User: The target is NADH dehydrogenase [ubiquinone] 1 alpha subcomplex assembly factor 3 from Pseudomonadota, or possibly one domain of it.

Its sequence is: MDVSPFTAEGVYLIKGYGPGFIQVNQDRHDCSLIVGPGVLQTWALEPDAPLDRAALEPIVEMAPEMVLIGTGSAIRHLDPQVRQWLREVGIRVELVDTPNACRTYNFLVQEGRSFLAALVVLP

The starting 63-residue minibinder is: GEYYFDYFTESDAELLIRILGPSDEKLRRMKKKYFPNGASEEQEKIFTKAFKKYRAKRRKRRQ

Modelled complex:
Amino acid sequence: MDVSPFTAEGVYLIKGYGPGFIQVNQDRHDCSLIVGPGVLQTWALEPDAPLDRAALEPIVEMAPEMVLIGTGSAIRHLDPQVRQWLREVGIRVELVDTPNACRTYNFLVQEGRSFLAALVVLP
Amino acid sequence: GEYYFDYFTESDAELLIRILGPSDEKLRRMKKKYFPNGASEEQEKIFTKAFKKYRAKRRKRRQ
């Protein structure tokens, strides 16, 4: 008998999002996040910070096969040299707004391949 | 409460199809897994439209 669903073994599901928060499993987070299979951590950047090498370094260090970047309330693009860097290290990038990323994340987590979602929290 | 998964947009479908690599069979399995109570008529139309765009784009990738 299940009293409540919870994530064991590092399975994180996005249950909601809105101004100022992203809910992962039973917890609301009031910050930007890096989340994926076995990964849930704060993404230490301001909502409008540039998505440069410094911002993406924690993601590259985890070496996912792909990163889905939710760029906030509107789609933002990466500078060509940042895109080239990710290509050189073998990381596929998809850029969408954060609501799009949150709505699609759970579908992707079932894929079973290495990926991370890097989500800028909405203002 | 807010239920941000109560709706599904065309861009959501396009993203999933782009990432997951669509065969017709894989798309059907994905929808069954992610909408266990069945996709709504609106969700079906959104997926159909996104899939049609993807297939048309794939046929023209040699250009």

What is the site like?

Reply: It centres on a target helix bearing Asn100, Arg103, Thr104, Phe107, Leu108 and Glu111. Neighbouring strands contribute Gly16, Tyr17, Met66, Leu68, Glu94 and Val96. All structures and binding changes here come from a computational model assessing predicted interfaces, not from measurement. Each variant is compared with the incumbent, the best design so far.

User: What do Phe5Trp and Leu15Tyr do to the binder together?

Reply: The predicted effect is negative. Originally, loop residue Phe5 rests against target Arg103, while Leu15, in the first helix, meets target Leu68, Glu94, Val96 and Thr104. The bulkier variant cannot be placed reliably, and neither substitution can be singled out.

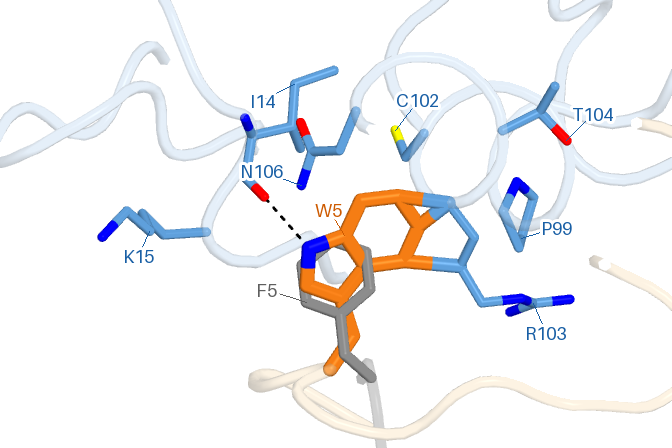
Phe5Trp near target Cys102 and Arg103, with the old side chain gray, the new one orange and target residues blue. Each close-up shows one of several predicted models, with close polar atoms joined by dashes; the text goes by what most predictions agree on, which may be fewer bonds.

User: How does Ser11Asn fare?

Reply: It is neutral, by the model. Either polar side chain in the first helix only grazes target Asn100, so the incumbent stays.

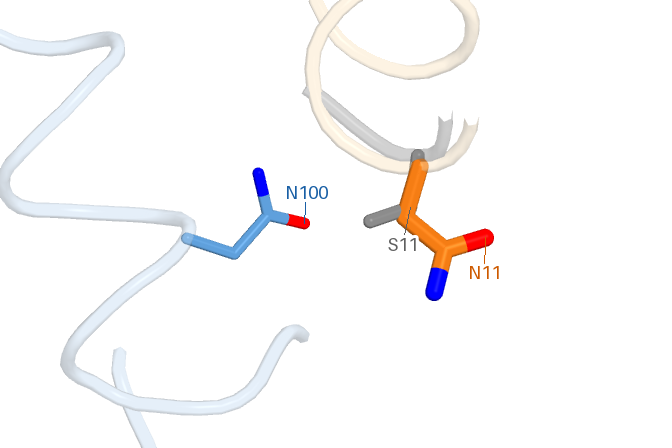
Ser11Asn beside target Asn100.

User: And Leu15Tyr alone?

Reply: This variant is less likely to bind, by the model. Again no dependable placement emerges. Tyrosine may be too large for the space that leucine occupies by target Leu68 and Val96.

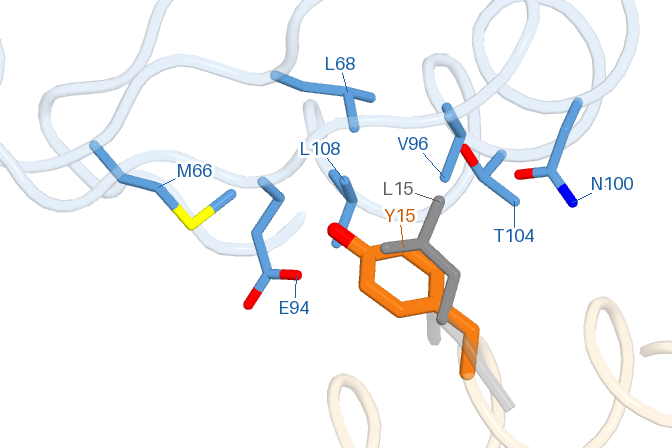
Leu15Tyr with target Leu68, Glu94, Val96 and Thr104.

User: What about Tyr7Met with Tyr34Thr?

Reply: Predicted binding is essentially unchanged, and neither is kept. Binder loop position 7 loses its hydrogen bond to target Arg103, while position 34, in the second helix, still touches target Phe107. Neither tyrosine appears essential.

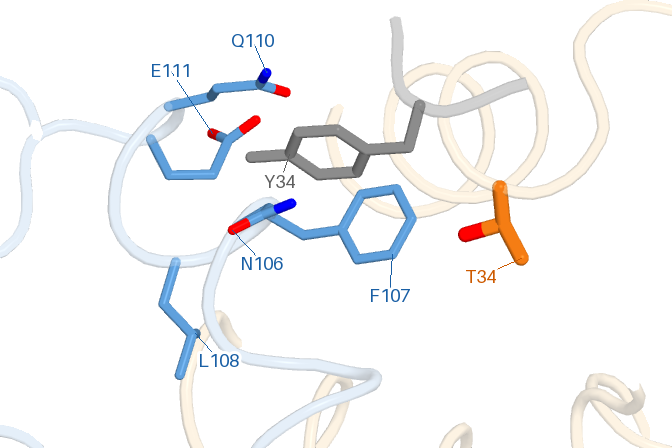
Tyr34Thr near target Phe107, Gln110 and Glu111.

User: What happens with Ile19Arg?

Reply: Its predicted effect is negative. Ile19, in the first helix, lies against target Met66, Glu94 and Leu108, whereas the variant has no trustworthy docked arrangement. A long, charged side chain probably suits this largely greasy patch poorly, despite the nearby glutamate.

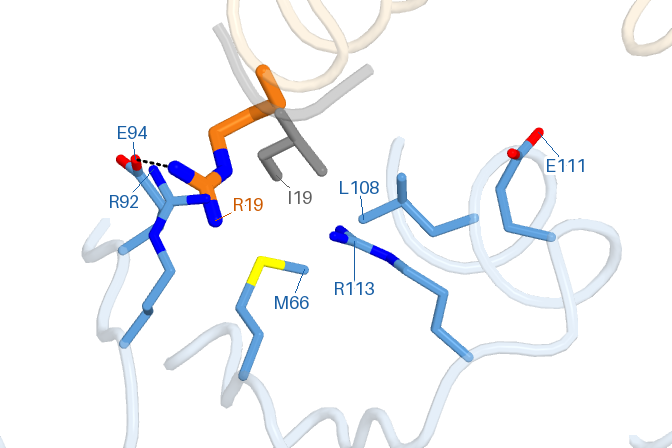
Ile19Arg among target Met66, Glu94, Leu108 and Arg113.

User: And Leu16Ile with Tyr34His?

Reply: The predicted effect is strongly positive, and both enter the incumbent. Ile16, in the first helix, keeps leucine's contacts with target Thr104 and Phe107 but drops Leu108, while His34 still meets Phe107. Elsewhere, binder Phe5 gains target Gly16 and Tyr17, and binder Phe8 reaches Thr104. The pair may seat the loop better, though the credit cannot be divided.

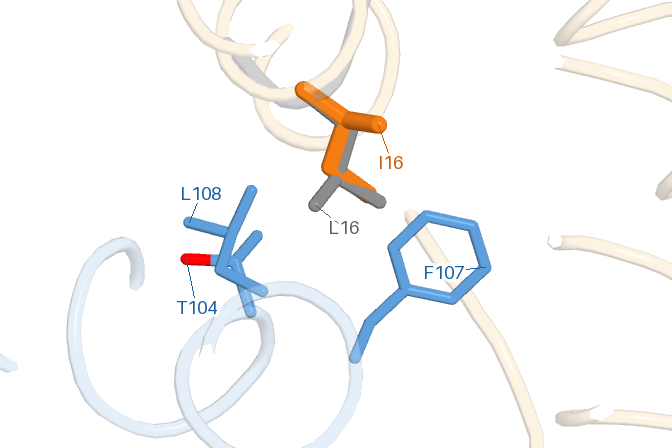
Leu16Ile with target Thr104, Phe107 and Leu108.

User: What do Ser11Thr and His34Glu do?

Reply: They leave predicted binding about level and are not retained. Thr11 only brushes target Asn100, and Glu34 maintains contact with target Phe107. A salt bridge appears between binder Lys33 and target Glu111 without evident net benefit.

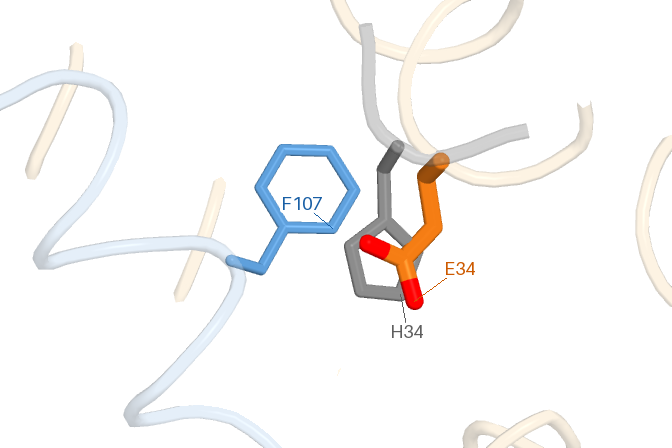
His34Glu beside target Phe107.

User: How about Phe5Leu?

Reply: Binding becomes less likely, by the model. The incumbent's Phe5 nestles among target Ile14, Lys15, Gly16, Tyr17, Cys102 and Arg103. Leucine reaches all but Gly16, suggesting that the broad, flat ring fills this pocket better.

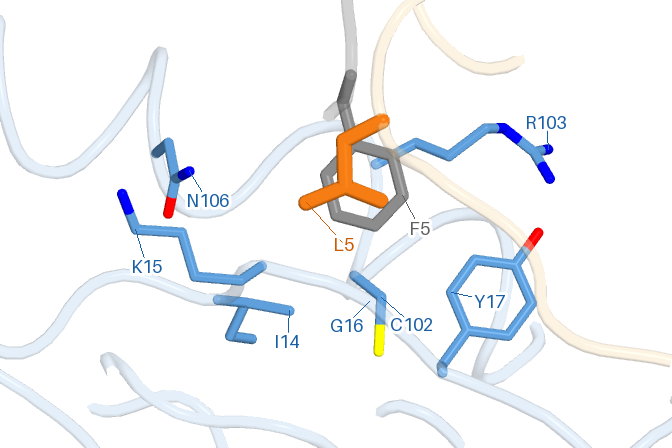
Phe5Leu among target Ile14, Gly16, Tyr17 and Arg103.

User: And Leu20Phe?

Reply: Here the predicted effect is negative. Both side chains, projecting from the first helix, touch target Phe107, Leu108 and Glu111, so the contacts do not explain the decline.

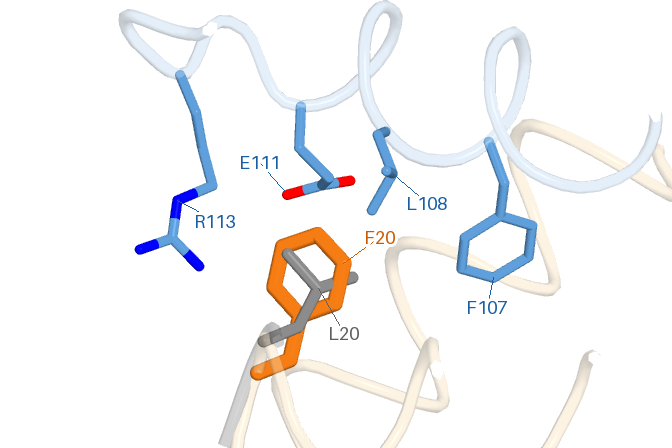
Leu20Phe with target Phe107, Leu108, Glu111 and Arg113.

User: What comes of Tyr3Trp with Asp12Ile?

Reply: The variant is far less likely to bind, by the model. The binder shifts, and loop position 3 gives up a hydrogen bond to target Arg28 as tryptophan enters the pocket that Phe5 occupies in the incumbent. In the first helix, Ile12 cannot form aspartate's salt bridge with target Arg103, and binder positions 8, 12 and 16 all lose target Thr104. Either substitution, or both, could be responsible.

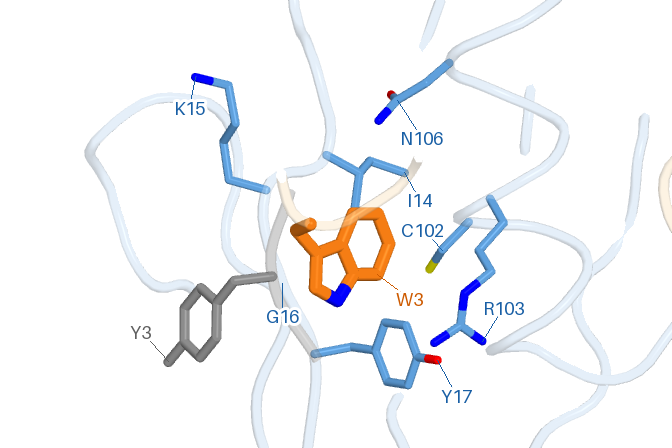
Tyr3Trp near target Lys15, Gly16, Tyr17 and Arg103.

User: What does Ile16Thr do?

Reply: It has a strongly negative predicted effect. Threonine holds on to target Phe107 but loses Thr104, as do binder Phe8 and Asp12. Although branched like isoleucine, it is smaller and polar, and probably fills this central spot poorly.

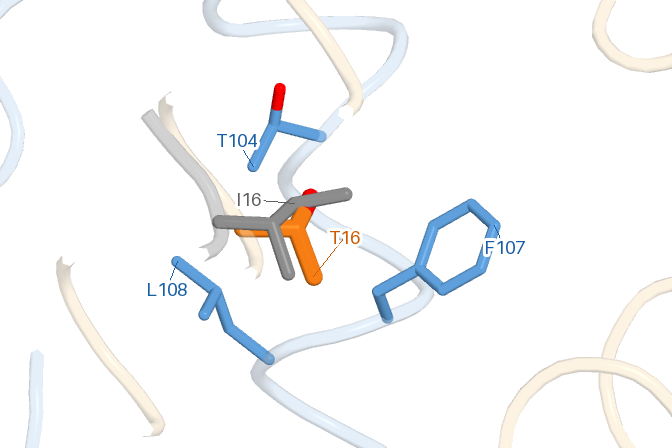
Ile16Thr beside target Thr104, Phe107 and Leu108.

User: And Leu15Thr?

Reply: This variant is more likely to bind, by the model, and becomes the incumbent. Thr15 gives up target Leu68, Glu94 and Thr104, keeps Val96, and hydrogen-bonds to Asn100. Binder Ser11 now bonds to that asparagine too. These polar links plausibly outweigh the lost packing.

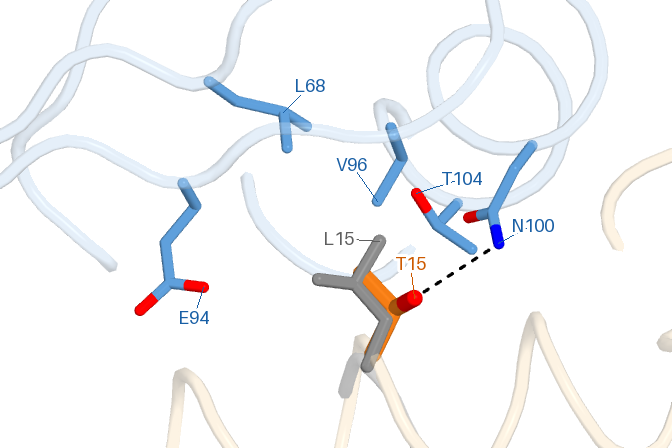
Leu15Thr with target Leu68, Val96, Asn100 and Thr104.

User: How does Lys33Ala fare?

Reply: The effect is predicted to be negative. From the second helix, Lys33 forms a salt bridge with target Glu111 and a hydrogen bond to the backbone of target Gln110. Alanine can supply neither, which likely accounts for the loss.

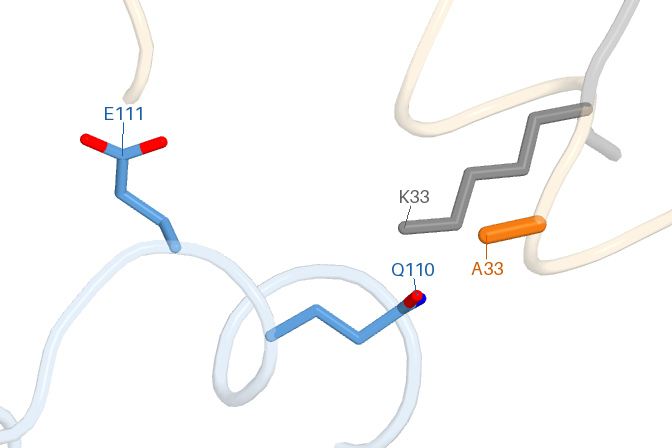
Lys33Ala near target Gln110 and Glu111.

User: What about Ile16Phe?

Reply: By the model, binding is much less likely. The ring keeps target Phe107 and reaches Leu108 and Glu111, but leaves Thr104, which binder Asp12 also loses. Threonine at position 16 forfeits the same contacts, so a fit against target Thr104 seems to matter more than bulk.

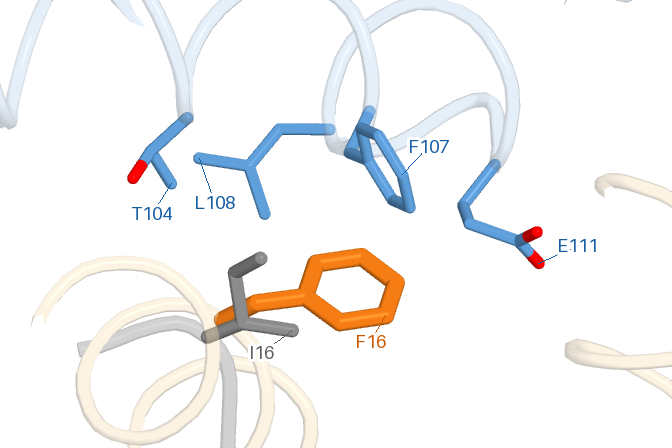
Ile16Phe among target Thr104, Phe107, Leu108 and Glu111.

User: And Phe8Leu?

Reply: That substitution has a negative predicted effect. Either residue in this binder loop meets target Arg103 and Phe107, leaving no explanation in the contacts alone. An aromatic face may suit those neighbours better.

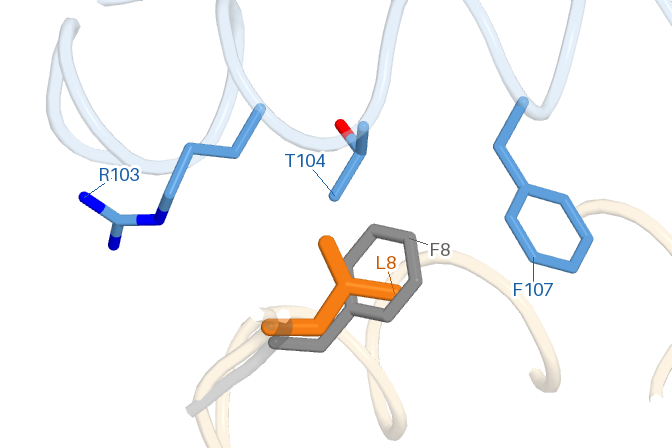
Phe8Leu with target Arg103, Thr104 and Phe107.

User: What do Tyr4Arg and Asp12Gly do?

Reply: Together they make binding less likely, by the model. Loop position 4 loses target Tyr17. Gly12 lacks aspartate's salt bridge to target Arg103 and hydrogen bond to Asn100, and binder Thr15 also loses its bond to that asparagine. Glycine may loosen the helix as well, but its effect is not isolated.

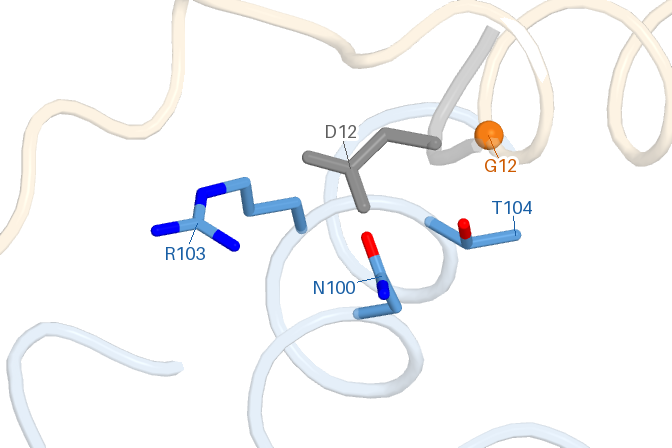
Asp12Gly beside target Asn100, Arg103 and Thr104.

User: How about Tyr3Gly?

Reply: The predicted effect is positive, making this the incumbent. By now Tyr3 has no persistent contact with the target, and neither does glycine, so its contacts cannot explain the gain. A more flexible loop might settle more easily.

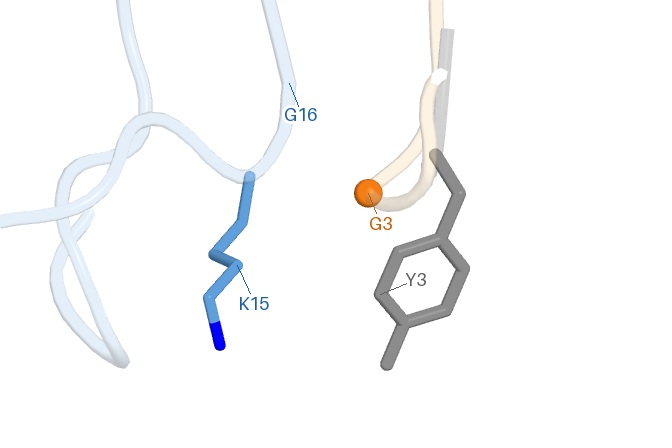
Tyr3Gly near target Lys15 and Gly16, with the old binder laid onto the new pose.

User: Which design is best overall?

Reply: The one carrying Tyr3Gly, Leu15Thr, Ile16 in place of Leu16, and Tyr34His. By the model, it is far more likely to bind than the start, and its interface is confidently predicted.

Its sequence is: GEGYFDYFTESDAETIIRILGPSDEKLRRMKKKHFPNGASEEQEKIFTKAFKKYRAKRRKRRQ

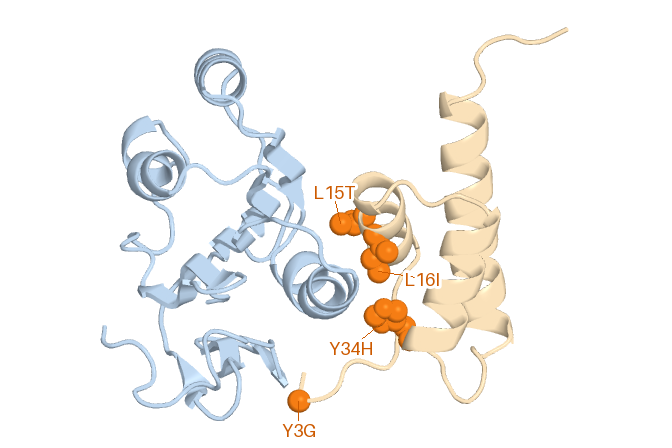
The whole final complex, with the target pale blue, the binder pale orange and side chains that differ from the start as orange spheres.

User: What does this target want from a binder?

Reply: The predictions favor an aliphatic core on the binder's first helix: Ile16 against target Thr104 and Phe107, with Ile19 and Leu20 around target Leu108. In the loop they prefer phenylalanine to leucine, both at position 5, between target Tyr17 and Arg103, and at position 8, by target Phe107. Glycine is favored over tyrosine at position 3.

Around that core they favor polar partners: binder Thr15 for target Asn100, Lys33 for target Glu111, and probably Asp12 for target Arg103, although that position changes only in paired substitutions. Binder positions 7, 11 and 34 appear more tolerant. The predictions argue against aromatic rings at 15, 16 or 20, a small polar residue at 16, arginine at 19, and removing the side chains that form those salt bridges.